Fitting a minibinder to ThiS, side chain by side chain

A phenylalanine sits on a strand of the sulfur carrier protein ThiS from Alteromonadaceae, offering its aromatic ring to a partner. Here that partner is a helical minibinder of 85 residues. All structures and outcomes below are computed predictions, judged at the interface, and none is a measurement.

The target sequence is: MLKQYRGNTMNILCNGDKLTLPEGSLLADAISDYLQQTPSVAVAVNQTIIPASQWQHYKLQPDDAVELFTLVAGG

The starting binder is: SMELKKEIKKYAKKINAFIAKFFGDMHLEEIERMIDNKNFSEEELRMLLKRLKLLLTQIRRGEISPKDAKEVFETFYKIVKAKPQ

The phenylalanine is the target's F69, with I49, P51, E67 and L71 along the same face. The binder meets this surface mainly with its third and fourth helices. Each variant is compared with the working design, the best one so far, which at first is the starting binder.

How does a variant with Q58→R and D68→H fare? The binder's Q58, on helix 3, touches target T48 and I49 and hydrogen-bonds to the I49 backbone. Its D68, on helix 4, rests on target P51 and hydrogen-bonds to Q54. The pair is predicted to fare far worse, with no reliable bound arrangement. Both hydrogen bonds may be disturbed, but neither replacement can be blamed alone.

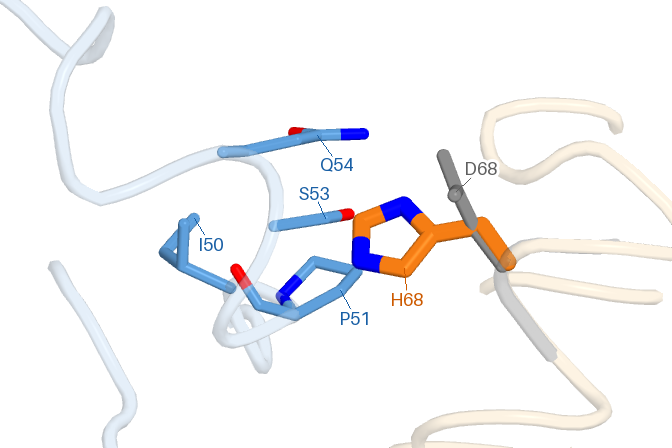
D68→H laid onto the earlier design's pose, with the old side chain gray, the new one orange, and target I50, P51, S53 and Q54 blue. Only one of the repeated predictions is pictured each time, with dashes for its possible hydrogen bonds; only those that persist from model to model count as bonds in the text.

Would D68→L alone, replacing the aspartate that meets target P51 and Q54, hurt binding? Yes, it is predicted to hurt badly, and the binder's placement becomes uncertain. Leucine branches much as aspartate does but its side chain cannot accept a hydrogen bond, which suggests that polarity matters here.

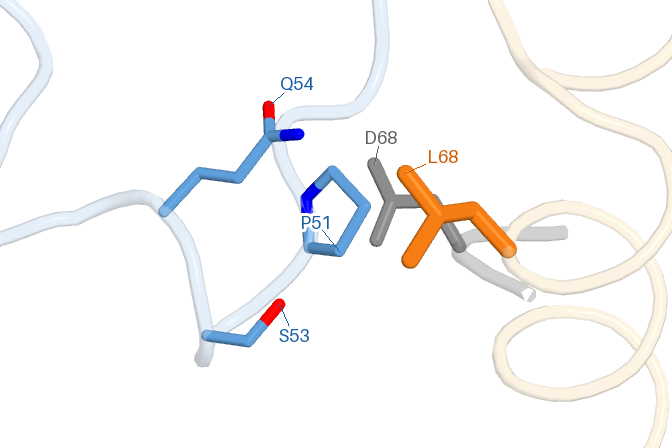
D68→L beside target P51, S53 and Q54.

Would you expect M47→V with D68→F to loosen the binder's hold? M47, on helix 3, lies against target F69, while D68 meets target P51 and Q54. Yes, the modelled hold loosens greatly, and no convincing complex forms. A shorter side chain and a bulky ring alter separate parts of the interface, so their shares of the loss are unclear.

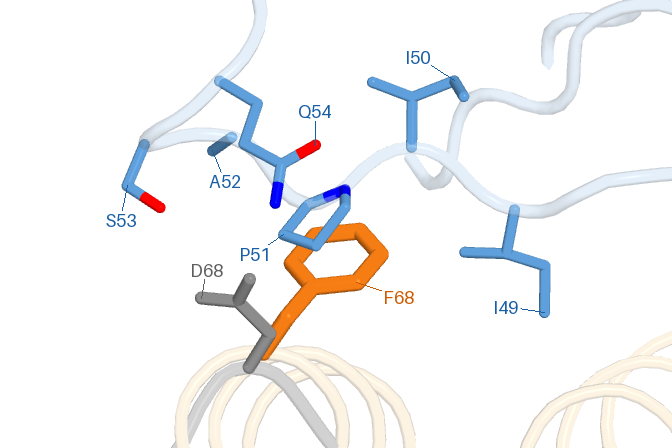
D68→F laid onto the earlier design's pose, with target residues I49 through Q54.

Is the effect of M47→V by itself, changing only the methionine against target F69, positive, negative or null? Negative in the prediction, though less severe than with D68→F alongside. The docking is again uncertain. Valine may be too short to reach the ring, and it also suits a helix less well.

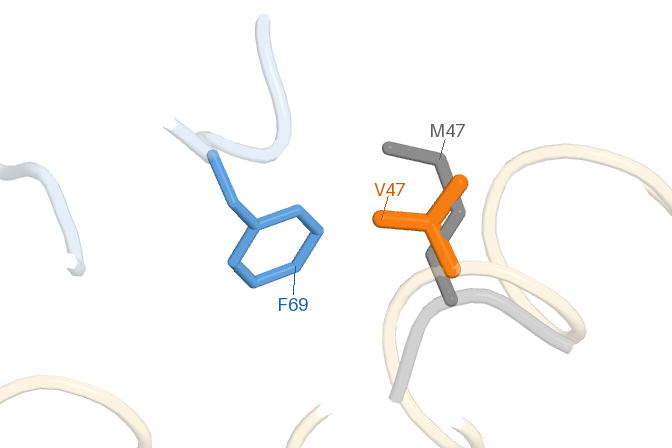
M47→V beside target F69.

Does P66→F affect binding? This proline, in the binder's helix 4, has no steady contact with the target. It doesn't appear to: predicted binding is about the same. The phenylalanine finds no lasting partner either, probably because the position lies outside the interface. The working design keeps its proline.

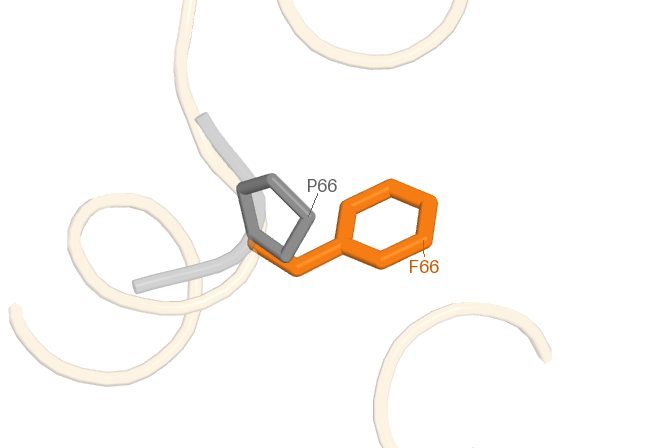
P66→F, with no target residue close enough to be drawn.

How does I79→Y compare with the working design? The isoleucine, on helix 4, nestles against target F69 and L71. The variant is predicted to fare far worse, and it has no well-defined place on the target. A long ring with a polar tip may not fit where the compact, nonpolar isoleucine does.

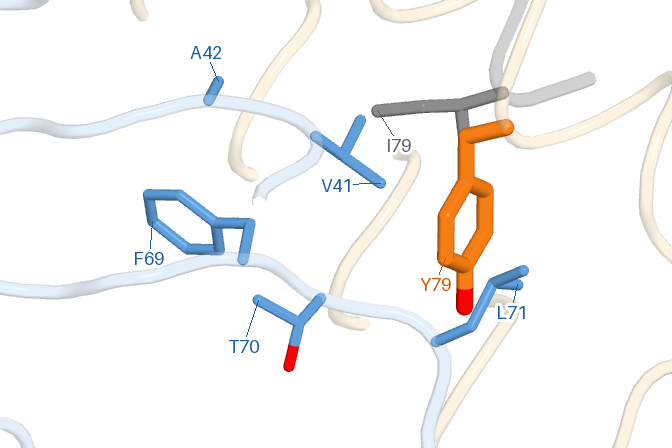
I79→Y among target V41, A42, F69, T70 and L71.

Would D68→G, which removes the side chain facing target P51 and Q54, hurt how the binder sticks? Yes, a large loss is predicted, with no trustworthy complex to inspect. Since leucine and glycine both do poorly, excess bulk cannot be the whole explanation. Losing aspartate's polar group fits both, and glycine may also weaken the helix.

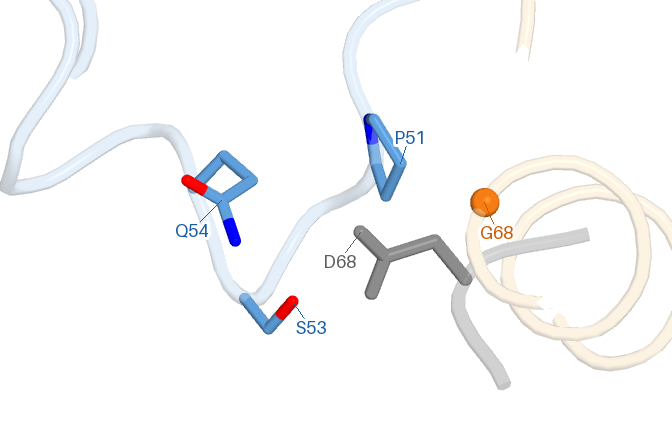
D68→G beside target P51, S53 and Q54.

Should D68→W with E71→Y loosen the hold? Alongside the aspartate's contacts with target P51 and Q54, the binder's E71 touches P51 and S53 and hydrogen-bonds to the S53 side chain and the backbone of A52 and S53. Yes, the predicted hold is far looser, and the binder finds no settled position. Two large aromatics probably suit this polar patch poorly, although the role of E71→Y is not isolated.

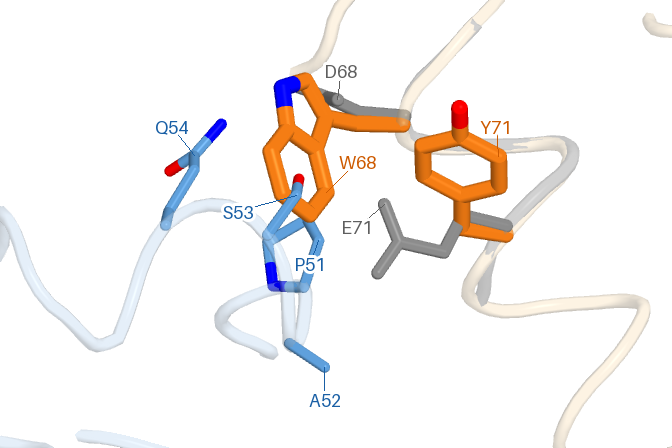
D68→W and E71→Y laid onto the earlier design's pose, with target P51, A52, S53 and Q54.

Is the effect of K78→N with K83→Y on affinity positive, negative or null? Neither lysine, one on helix 4 and one in the loop after it, makes steady contact with the target. The predicted effect is strongly positive. Y83 lies against target L71, N78 just grazes target S40, and the binder's F76 now meets target A42 and F69. The tyrosine plausibly extends the nonpolar interface, but the credit belongs to the pair. Both replacements enter the working design.

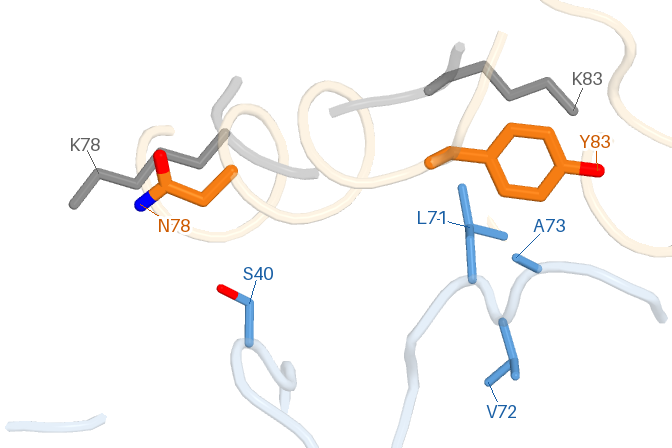
K83→Y and K78→N with target S40, L71, V72 and A73.

Do K50→R and I79→V together affect binding? K50, on helix 3, forms a salt bridge with target E67, and I79 now touches target S40, V41, F69, T70 and L71. They seem to: predicted binding weakens sharply, leaving no dependable picture of the complex. Both changes are conservative, yet arginine could shift the salt bridge and valine could leave a gap. Either or both may be responsible.

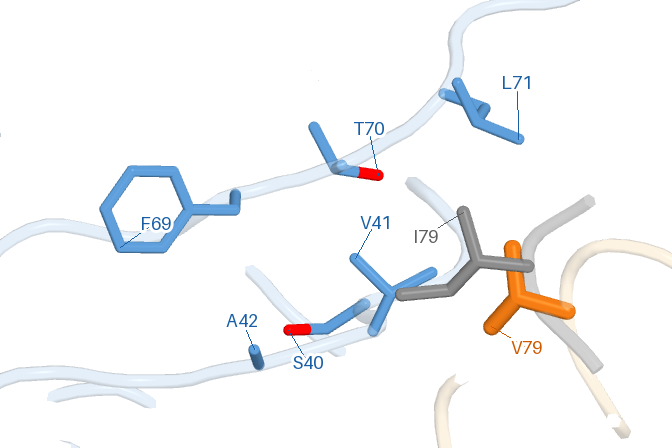
I79→V among target S40, V41, A42, F69, T70 and L71.

How does K50→H fare, changing only the lysine paired with target E67? It fares worse in the prediction. H50 only brushes target Q47 and E67. The binder's F76 loses its contacts with target A42 and F69, although its L48 gains one with L71. Histidine is shorter and mostly uncharged, so the missing salt bridge is a likely cause.

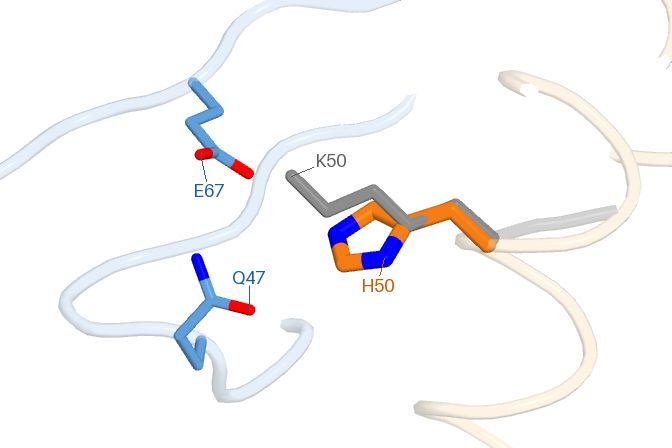
K50→H beside target Q47 and E67.

Would L54→N hurt? This leucine on the binder's helix 3 leans on target Q47 and I49. Yes, it is predicted to hurt a great deal, and the bound arrangement becomes unclear. A short polar amide is probably a poor cover for the target's nonpolar I49.

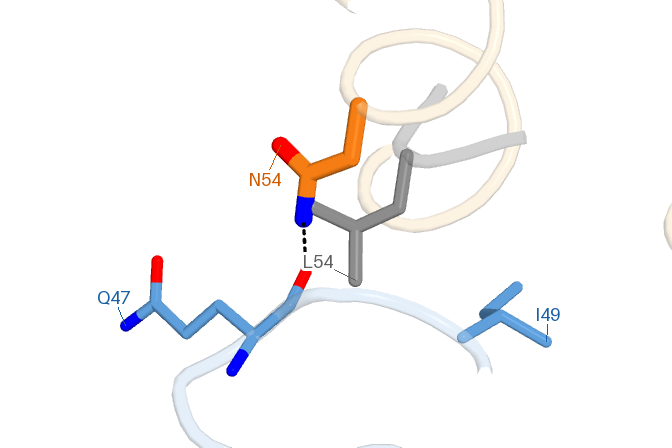
L54→N beside target Q47 and I49.

Would you expect L54→M, at that same contact with target Q47 and I49, to loosen the hold? No, the modelled hold is essentially unchanged. Methionine touches the same two residues. Together with the asparagine result, this suggests that the position needs a sizeable nonpolar side chain more than one exact shape. Leucine stays in the working design.

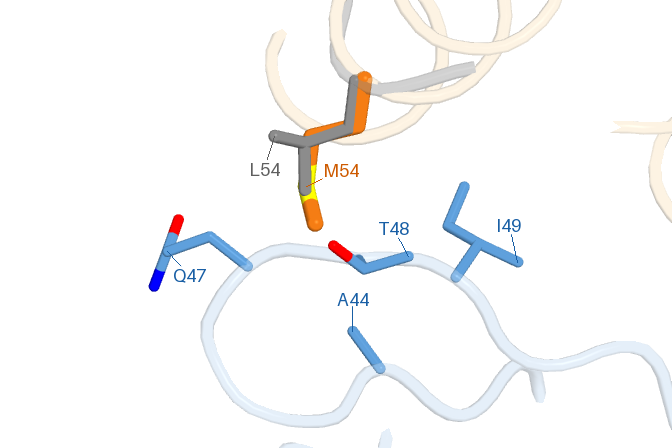
L54→M with target A44, Q47, T48 and I49.

Is the effect of T75→F positive, negative or null? The threonine, on helix 4, sits against target A42. The computed effect is strongly negative, with no credible docking. A small residue facing an alanine implies a close approach between helix and strand, which may leave no room for a phenyl ring.

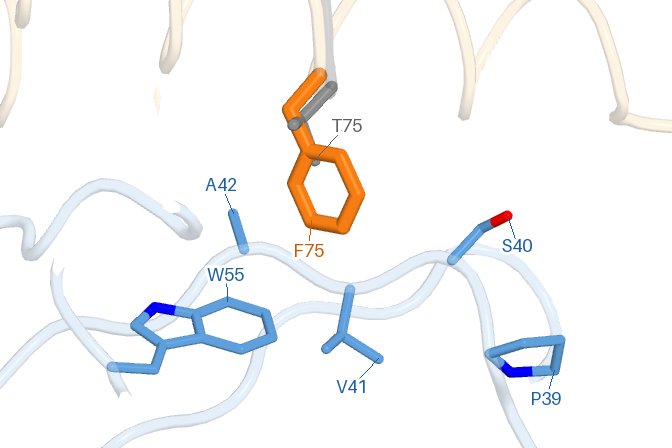
T75→F with target P39, S40, V41, A42 and W55.

Does V72→W change how the binder binds? This valine on its helix 4 touches target I49 and P51. It seems to: predicted binding is much weaker. The tryptophan reaches target A42, I49 and F69, while the binder's L55 gains target I49 and its T75 gains S40 and V41. However, D68 loses its hydrogen bond to target Q54, and E71 loses both its P51 contact and its bond to the A52 backbone. The large ring appears to gain packing at the expense of the polar patch.

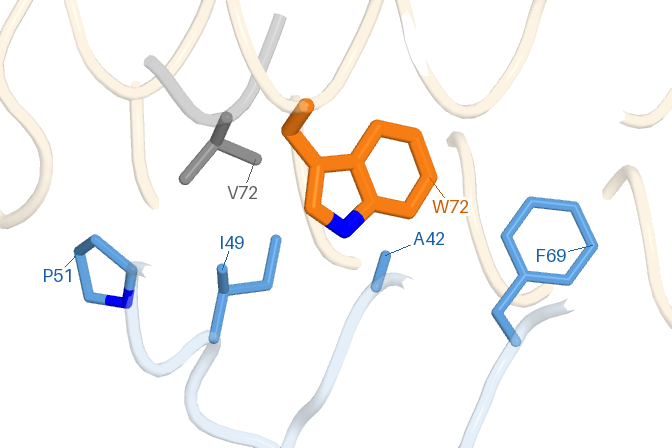
V72→W among target A42, I49, P51 and F69.

How does R51→L fare against the working design? The arginine, on helix 3, hydrogen-bonds to the backbone of target A42 and E67 and lies along E67 and F69. The variant is predicted to fare better. Leucine settles among target A42, I49 and F69. The binder's M47 gains target T70 and L71 and its K50 now rests against E67, while L48 loses F69 and F76 loses A42 and F69. Filling this nonpolar patch without burying a charge probably outweighs the lost hydrogen bonds. L51 joins the working design.

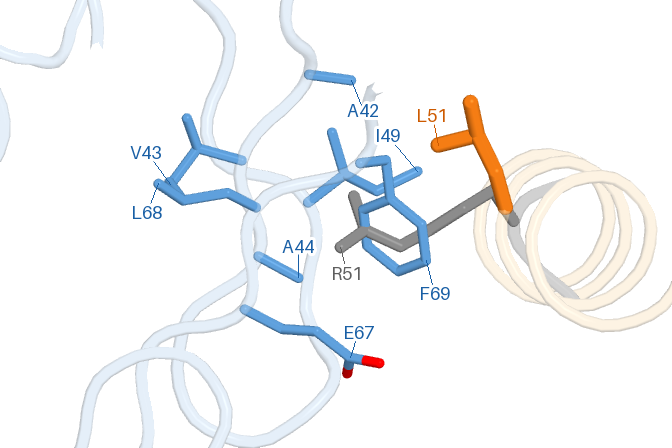
R51→L with target residues including A42, I49, E67 and F69.

Would Q58→A hurt, given that the glutamine touches target T48 and I49 and hydrogen-bonds to the I49 backbone? No, the prediction shows no real effect. Alanine makes no steady contact, the binder's L51 and L55 lose target I49, and its D68 gains a hydrogen bond to target S53. That bond may compensate, but the contacts do not fully explain the tie. Glutamine stays.

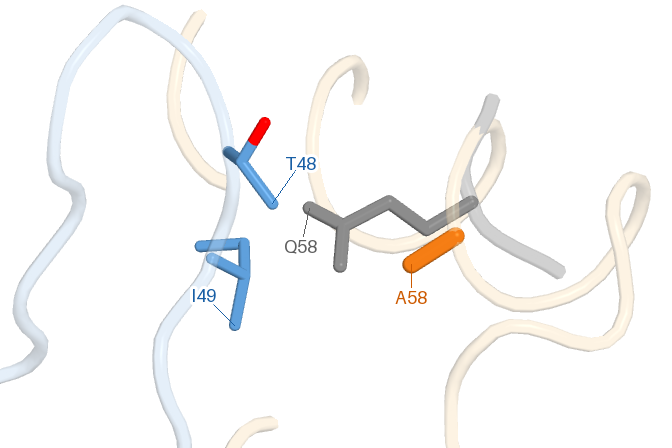
Q58→A beside target T48 and I49.

The best design overall carries R51→L, K78→N and K83→Y. It is predicted to bind far better than the starting binder, and its interface is modelled with confidence.

Its sequence is: SMELKKEIKKYAKKINAFIAKFFGDMHLEEIERMIDNKNFSEEELRMLLKLLKLLLTQIRRGEISPKDAKEVFETFYNIVKAYPQ

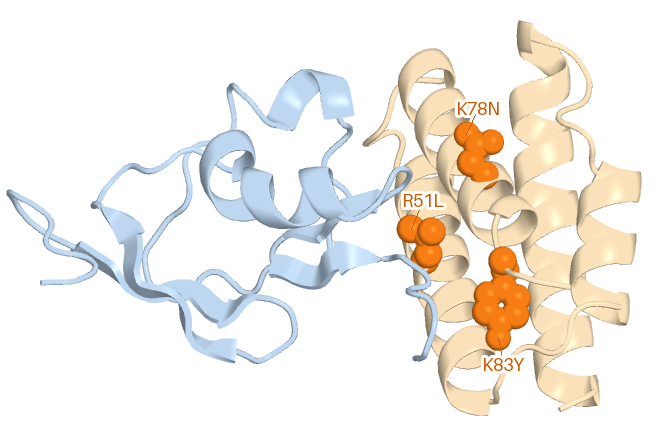
The whole final complex, with the target pale blue, the binder pale orange, and side chains that differ from the start as orange spheres.

The predictions favor a binder that covers the target's A42, I49, F69 and L71 with well-fitted nonpolar side chains. On the binder, that means methionine over valine at 47, leucine over arginine at 51, leucine or methionine at 54, and isoleucine at 79. Tyrosine at 83, favored together with asparagine at 78, extends the cover over target L71.

Around that core, they favor lysine at binder position 50 to pair with target E67, and aspartate at 68 beside target P51, although its hydrogen bond to Q54 is not a steady feature of the final model. The binder's E71 meets the same patch but is never changed alone. Positions 58 and 66 are more forgiving, accepting alanine and phenylalanine respectively.

The changes to avoid, by these predictions, are large aromatics at binder positions 72, 75 and 79, a small polar residue at 54, histidine at 50, and loss of the aspartate at 68. Added packing appears to pay only where it fits and leaves the neighboring polar residues in place.